# A helical minibinder at the surface of thioredoxin

Target, thioredoxin from Eubacteriales: MLTELTNQNYNEVFSTEKPLVVEFYSPTCTHCKRTEAGLNEVAEEQGENVVIAKCDITANPALAQQYDVTQLPTLLFIKNGDIREKLVGFTHKLIIAENIKKLV

Starting binder, 85 residues: GAIFREAERRLEENPNRFKDEEEGKEIGRKYLGGEISDEQAFAQAVKHADINILNHLSELADRSKDPKRTLKELIRLLYSLVLQQ

The predicted pose of the binder on its target:
Amino acid sequence: MLTELTNQNYNEVFSTEKPLVVEFYSPTCTHCKRTEAGLNEVAEEQGENVVIAKCDITANPALAQQYDVTQLPTLLFIKNGDIREKLVGFTHKLIIAENIKKLV
Amino acid sequence: GAIFREAERRLEENPNRFKDEEEGKEIGRKYLGGEISDEQAFAQAVKHADINILNHLSELADRSKDPKRTLKELIRLLYSLVLQQ
């Protein structure tokens, strides 16, 4: 469901003109799993209107460093390459949906 | 309703609903005075309010028949209570 963001597909993912949401996570992060469940629900509801990706910081430390990700999960809400919002910690799906709406 | 009573209780128990309380009051005055929309008030809450409070209000709203509408009403309650302080 969610696209895995890596150094290999970074340019492709960030080239979208659609709203883009990126979750930075790690495999052992419990709050990340809760937030990701909400992201999956939003992705299903929004369909093709948004790109939602996730990035494993243990596999992609350079990307995590680039965006100053110091706590998990971190959500970036992006439009046309601009970070419009950065949320740290568990984030409920209703808050995620409203932040996507701001990007339209 | 039970959702609004629980939300009110949680908000009254938490004295730091906004990172900067005076800024939260200023936004609340604009919102309740009609200068900014529901959507703008929510966006301001995302930037300035305690995310744990927003998550809790969202969880309560998700119990309702119309979660998005209920969340907007709970955000309005948040600003109303801040201004009473």

The site on the target was built around a loop, Gly89 to His92, which links a strand containing Leu87 and Val88 to a helix. That helix offered the nonpolar Leu94 and Ile95 near the loop, and the charged Glu98, Lys101 and Lys102 farther along.

From the starting binder's third helix, Glu39 and Lys47 formed salt bridges with target Lys101 and Glu85, respectively, while Phe42, Ala43 and Val46 supplied packing. On its fourth helix, Asn55, Ser58 and Asp62 faced the target loop, and Glu59 paired with target Arg34. Pro67 and Leu71, on its fifth helix, rested against target Leu94.

Every structure and effect described here came from a computed prediction of the interface, not from measurement. Each design was made from the baseline, meaning the best design up to that point, and was compared with it.

## The target loop and the binder's third helix

N55E, on the binder's fourth helix, was predicted to be very harmful. Asn55 had lain against target Phe90 and hydrogen-bonded to the backbone of Phe90 and His92, whereas the glutamate design could not be placed reliably on the target. An asparagine amide can both donate and accept hydrogen bonds. Glutamate is longer, charged and only an acceptor, so it probably could not satisfy the same backbone groups.

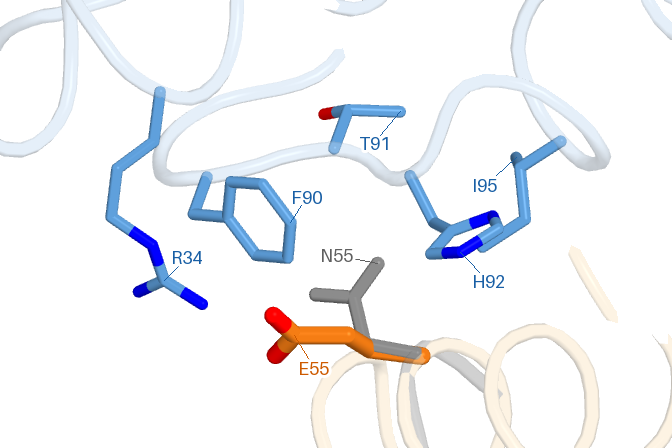
N55E laid onto the baseline's pose, with the old side chain in gray, the new one in orange, and target Arg34, Phe90, Thr91, His92 and Ile95 in blue. In every panel, a dashed line is a polar contact in that particular model; the discussion ignores those that don't recur across predictions.

V46K/E59Q, with one mutation on the third helix and one on the fourth, gave a much poorer predicted binder. In the baseline, binder Val46 had packed against target Glu85, and binder Glu59 had formed a salt bridge with target Arg34. No dependable binding arrangement emerged for the mutant. Either a long, charged lysine in place of a compact side chain or the loss of the charge pair could have contributed, and this design did not separate them.

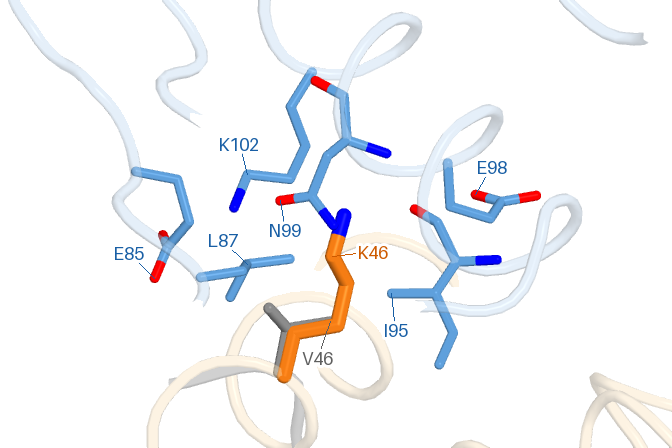
V46K laid onto the baseline's pose, with target Glu85, Leu87, Ile95, Glu98, Asn99 and Lys102.

V46A, made alone, was expected to reduce affinity sharply. It trimmed the binder side chain that had touched target Glu85, and the binder's position became uncertain. Alanine favors helices and adds neither charge nor bulk, so the likeliest reading was that valine's methyl groups provided useful packing, against the target or within the binder.

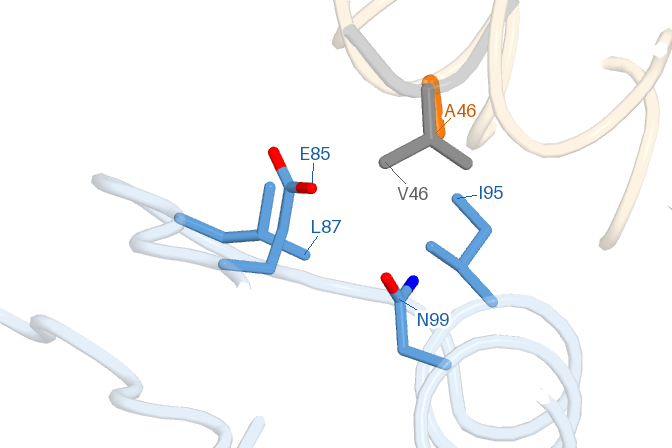
V46A laid onto the baseline's pose, with target Glu85, Leu87, Ile95 and Asn99.

With K47N/E59L, the modelled interface improved, and this design became the baseline. On the third helix, Lys47's salt bridge with target Glu85 gave way to a hydrogen bond from Asn47 to target Lys102. On the fourth, Glu59's salt bridge with target Arg34 was replaced by Leu59 packing against target Phe90 and His92.

Contacts shifted elsewhere too. Binder Phe42 reached target Leu94, binder Val46 reached Glu98, and binder Ile51 reached Leu87. Meanwhile, binder Ser58 and Leu71 left target Leu94, and binder Asp62 lost a salt bridge with target Lys93. Exposed salt bridges often contribute little because water competes for the charges, so covering the loop's rings with leucine may have been a good trade. Neither mutation was tested alone, however, and the gain belonged to the pair.

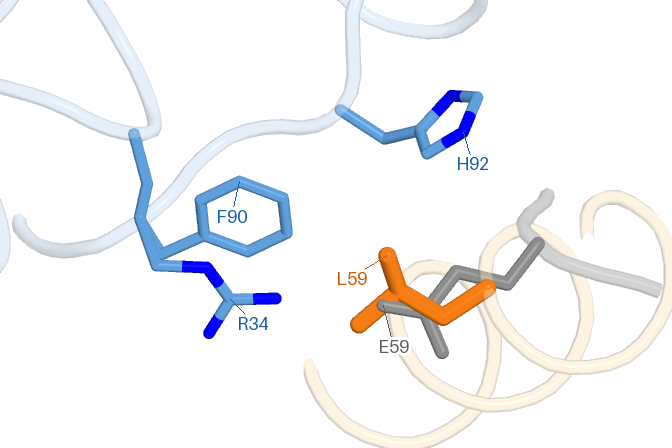
The binder's E59L mutation beside target Arg34, Phe90 and His92.

V46Y was expected to make a far weaker binder. In the new baseline, binder Val46 sat against Ile95 and Glu98 on the target helix, but with tyrosine there was no convincing model of the complex. The large ring probably did not fit. Taken with the alanine result, this suggested a space matched closely to valine.

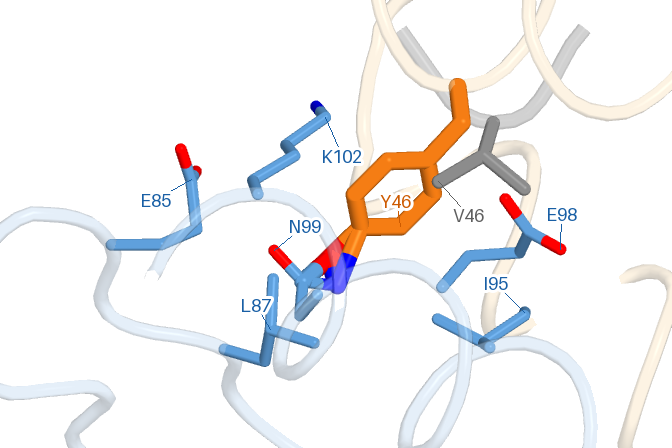
The binder's V46Y mutation among target Glu85, Leu87, Ile95, Glu98, Asn99 and Lys102.

A43V, one turn earlier on the third helix, made the modelled interface deteriorate severely. Ala43 had only grazed target Glu98. Valine packed against it, but binder Val46 lost its contact with target Ile95. The added bulk may have propped the helices apart, so that one contact was gained at the cost of a more useful one nearby.

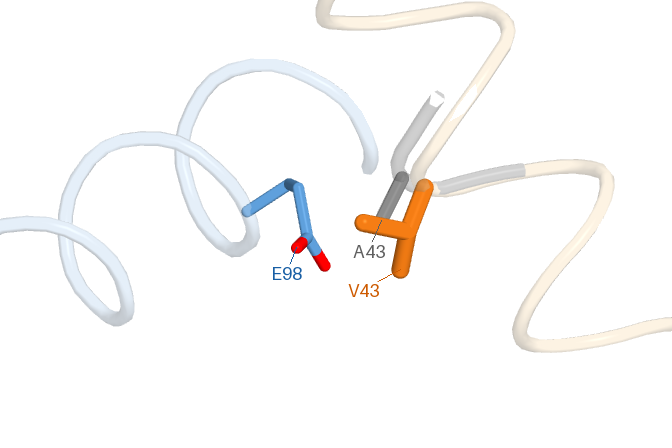
The binder's A43V mutation beside target Glu98.

## The junction of strand and loop

I51K, on the fourth helix, was predicted to be helpful and was carried forward. Ile51 had packed against target Leu87 and Ile95. Lysine gave up Ile95 but kept Leu87, and it added hydrogen bonds to target Thr91 and to the backbone of Val88 and Phe90. Both parts of the side chain appeared to be useful here: the hydrocarbon stem could lie along a nonpolar surface, while the terminal amino group could donate to oxygen atoms, which isoleucine cannot do.

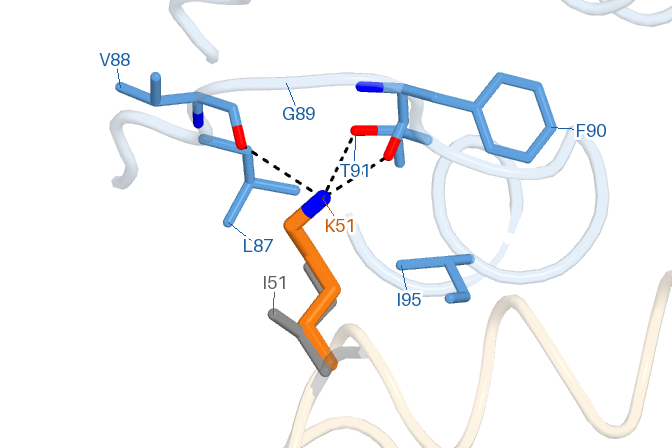
The binder's I51K mutation with target Leu87, Val88, Gly89, Phe90, Thr91 and Ile95.

## His92 and the face of the target helix

S58D, farther along the fourth helix, was expected to reduce affinity greatly. Ser58 had rested against target His92, and the aspartate design had no well-defined position on the target. A carboxylate is costly to remove from water, and the neighborhood of target Leu94 may have offered too little in return. Without a reliable structure, that explanation remained tentative.

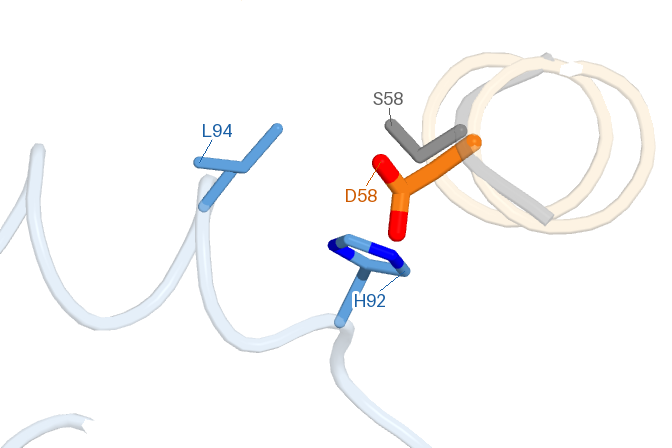
S58D laid onto the baseline's pose, with target His92 and Leu94.

A43S gave a poorer predicted binder. Serine formed a hydrogen bond with target Glu98, which binder Ala43 had scarcely reached, so the contacts alone did not explain the decline. An exposed hydrogen bond may have been worth less than alanine's stronger preference for a helix. Both replacements at this position had engaged Glu98 more closely, and both had fared worse than alanine.

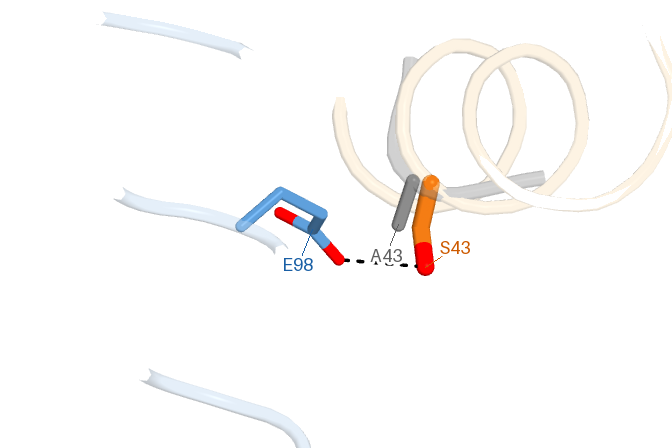
The binder's A43S mutation beside target Glu98.

N47W/S58Y was predicted to be strongly harmful. Binder Asn47 had hydrogen-bonded to target Lys102, and binder Ser58 had touched target His92. With large aromatic side chains at both positions, the modelled complex was too uncertain to assign new contacts. Crowding was plausible at either end of the target helix, but this design could not show which mutation was responsible.

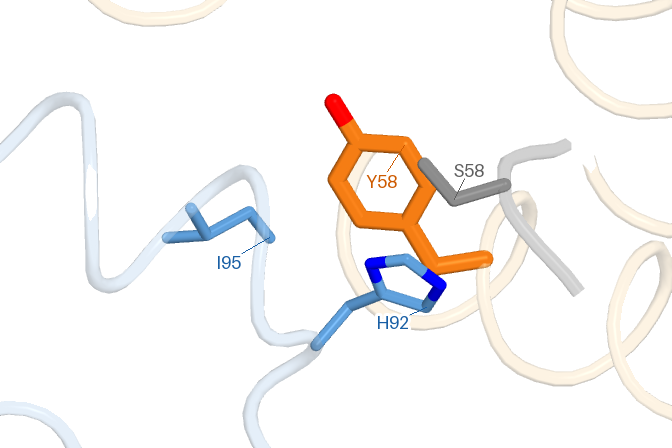
The binder's S58Y mutation beside target His92 and Ile95.

F42L, on the third helix, was expected to make a weaker binder. Leucine still packed against target Leu94, as phenylalanine had. Elsewhere, binder Lys51 gained packing with target Thr91 and binder Leu71 returned to Leu94, but binder Val46 lost target Ile95. The broad aromatic ring may have supported the fit between the helices better than the smaller, branched side chain did.

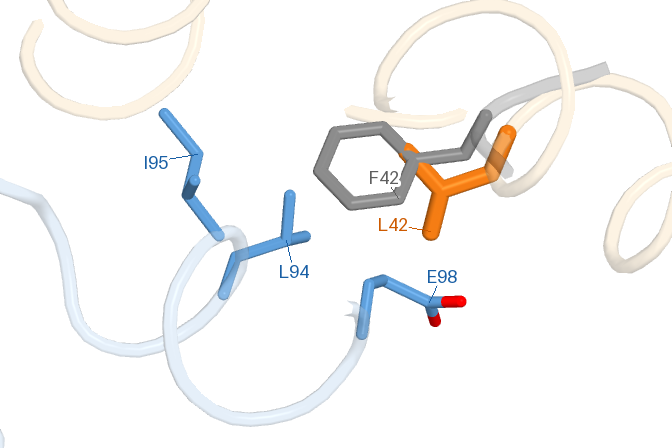
The binder's F42L mutation with target Leu94, Ile95 and Glu98.

S58L was expected to enhance affinity, and it joined the baseline. Where binder Ser58 had touched only target His92, leucine packed against His92, Leu94 and Ile95. Binder Leu54 also came into contact with Ile95. Leucine apparently had the reach to cover the nonpolar patch at the start of the target helix, without aspartate's charge or tyrosine's bulk. Its preference for helices may have helped as well.

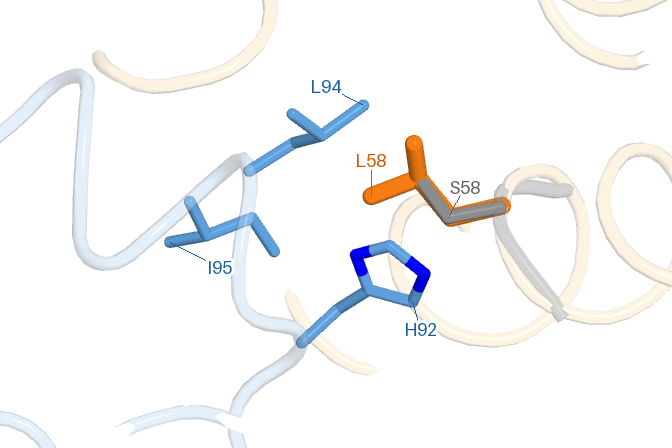
The binder's S58L mutation with target His92, Leu94 and Ile95.

With F42M, the modelled interface deteriorated. Binder Phe42 had packed against target Leu94, whereas methionine only brushed it. Methionine is nonpolar, but it is narrower and more flexible than a phenyl ring. Since leucine had kept this contact and still fallen short, the position seemed to depend on phenylalanine's size and shape as well as its hydrophobicity.

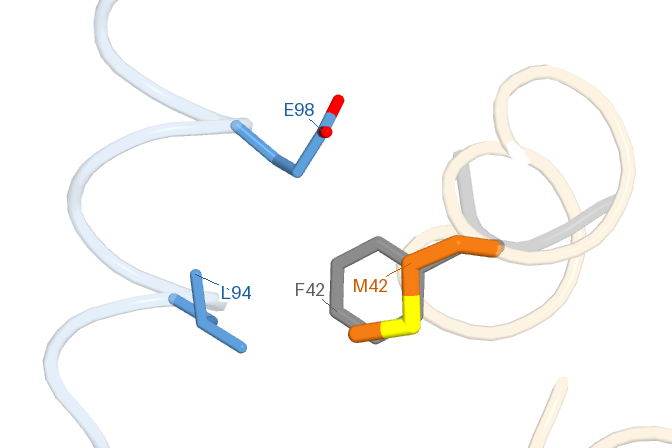
The binder's F42M mutation beside target Leu94 and Glu98.

L54V, on the fourth helix, was predicted to be harmless but brought no clear gain, so the baseline kept Leu54. Both side chains packed against target Ile95. The shorter valine apparently supplied enough nonpolar surface, suggesting some freedom in size at this position.

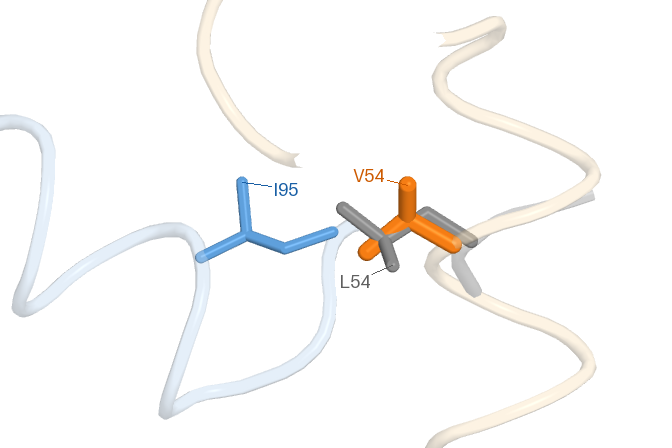
The binder's L54V mutation beside target Ile95.

## The binder's fourth helix along the target loop

N55S gave a far poorer predicted binder. Serine kept the packing against target Phe90 but lost the hydrogen bonds that binder Asn55 had made to the backbone of Phe90 and His92. Its hydroxyl is polar, yet probably sat too close to the binder's own helix to bridge the gap. This pointed to the backbone bonds as asparagine's main contribution.

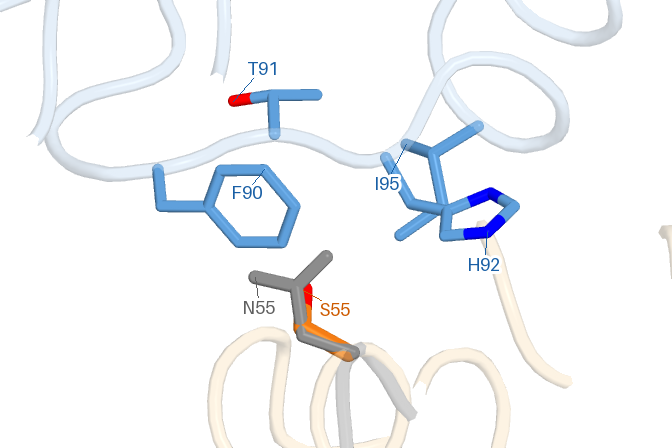
The binder's N55S mutation with target Phe90, Thr91, His92 and Ile95.

L58Y was expected to reduce affinity substantially. Tyrosine touched the same target residues as leucine, namely His92, Leu94 and Ile95, but binder Phe42 lost its packing against Leu94. The longer, rigid side chain may have disturbed the fit around it. Tyrosine was now disfavored here on its own, which made it a plausible contributor to the N47W/S58Y result, although the effect of tryptophan remained unknown.

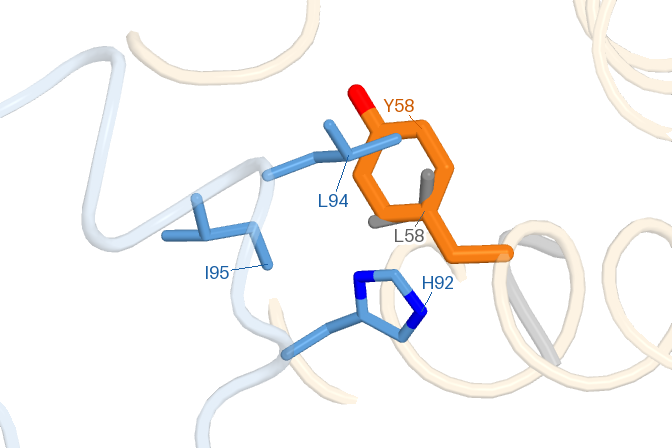
The binder's L58Y mutation with target His92, Leu94 and Ile95.

N55L was predicted to be highly harmful. Binder Asn55 had been hydrogen-bonded to the target loop, while the leucine design yielded no trustworthy placement. Leucine resembles asparagine in size and branching but has no polar atoms in its side chain, so filling the space seemed insufficient. It may have left the loop's backbone groups without partners.

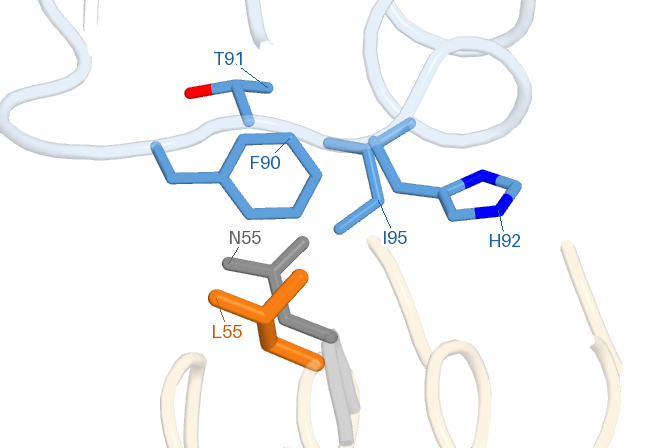
The binder's N55L mutation with target Phe90, Thr91, His92 and Ile95.

N55M was expected to make a much weaker binder. Methionine packed broadly against target Phe90, Thr91, His92 and Ile95, but asparagine's backbone hydrogen bonds were gone, and binder Lys51 also lost its hydrogen bond to Thr91. Wider packing apparently could not replace this polar network. Charged, small polar and nonpolar replacements had all fared badly, consistent with a specific need for the amide.

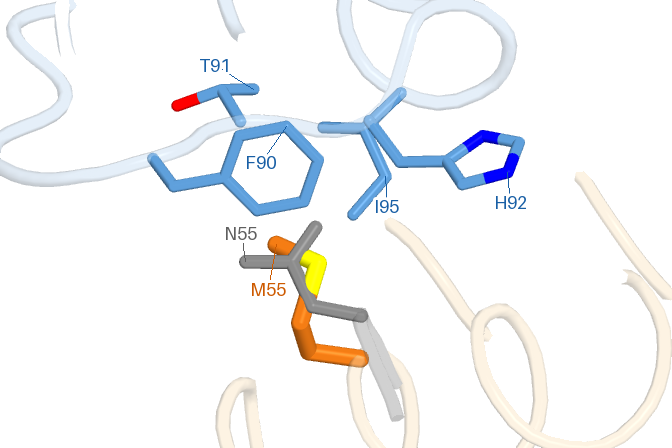
The binder's N55M mutation with target Phe90, Thr91, His92 and Ile95.

## The interface as a whole

The best design carried K47N/I51K/S58L/E59L. It was a far better predicted binder than the starting design, and its interface was modelled with confidence.

Final binder: GAIFREAERRLEENPNRFKDEEEGKEIGRKYLGGEISDEQAFAQAVNHADKNILNHLLLLADRSKDPKRTLKELIRLLYSLVLQQ

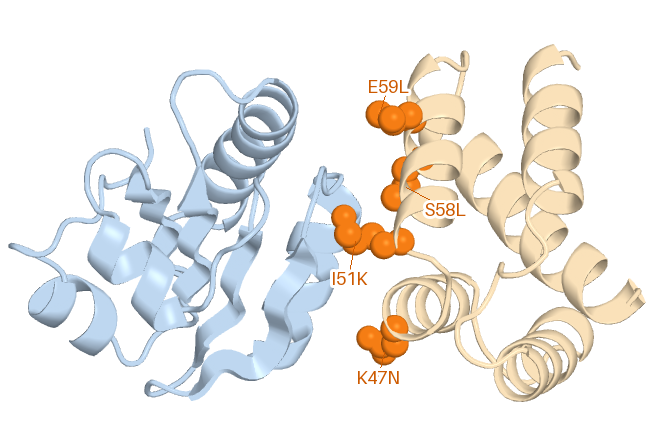
The whole final complex, with the target in pale blue, the binder in pale orange, and the side chains that differ from the start as orange spheres.

The predictions favored a binder that hydrogen-bonded to the target's backbone from Val88 to His92 and placed well-fitted nonpolar side chains alongside. On the binder's fourth helix, this meant asparagine's amide at 55 and a long donor, lysine, at 51. Leucine at 58 covered target His92, Leu94 and Ile95, while either leucine or valine served at 54. Binder Leu59 against target Phe90 and binder Asn47 opposite target Lys102 were supported only as a pair. On the binder's third helix, the predictions favored aromatic phenylalanine at 42, small alanine at 43 and compact valine at 46.

They argued against replacing the binder's amide at 55, putting aspartate or tyrosine at 58, shrinking or enlarging Val46, enlarging Ala43, and removing the ring at 42. A new contact was not enough to improve a design, particularly when it came at the expense of the hydrogen bonds to the target loop or the packing against target Leu94 and Ile95.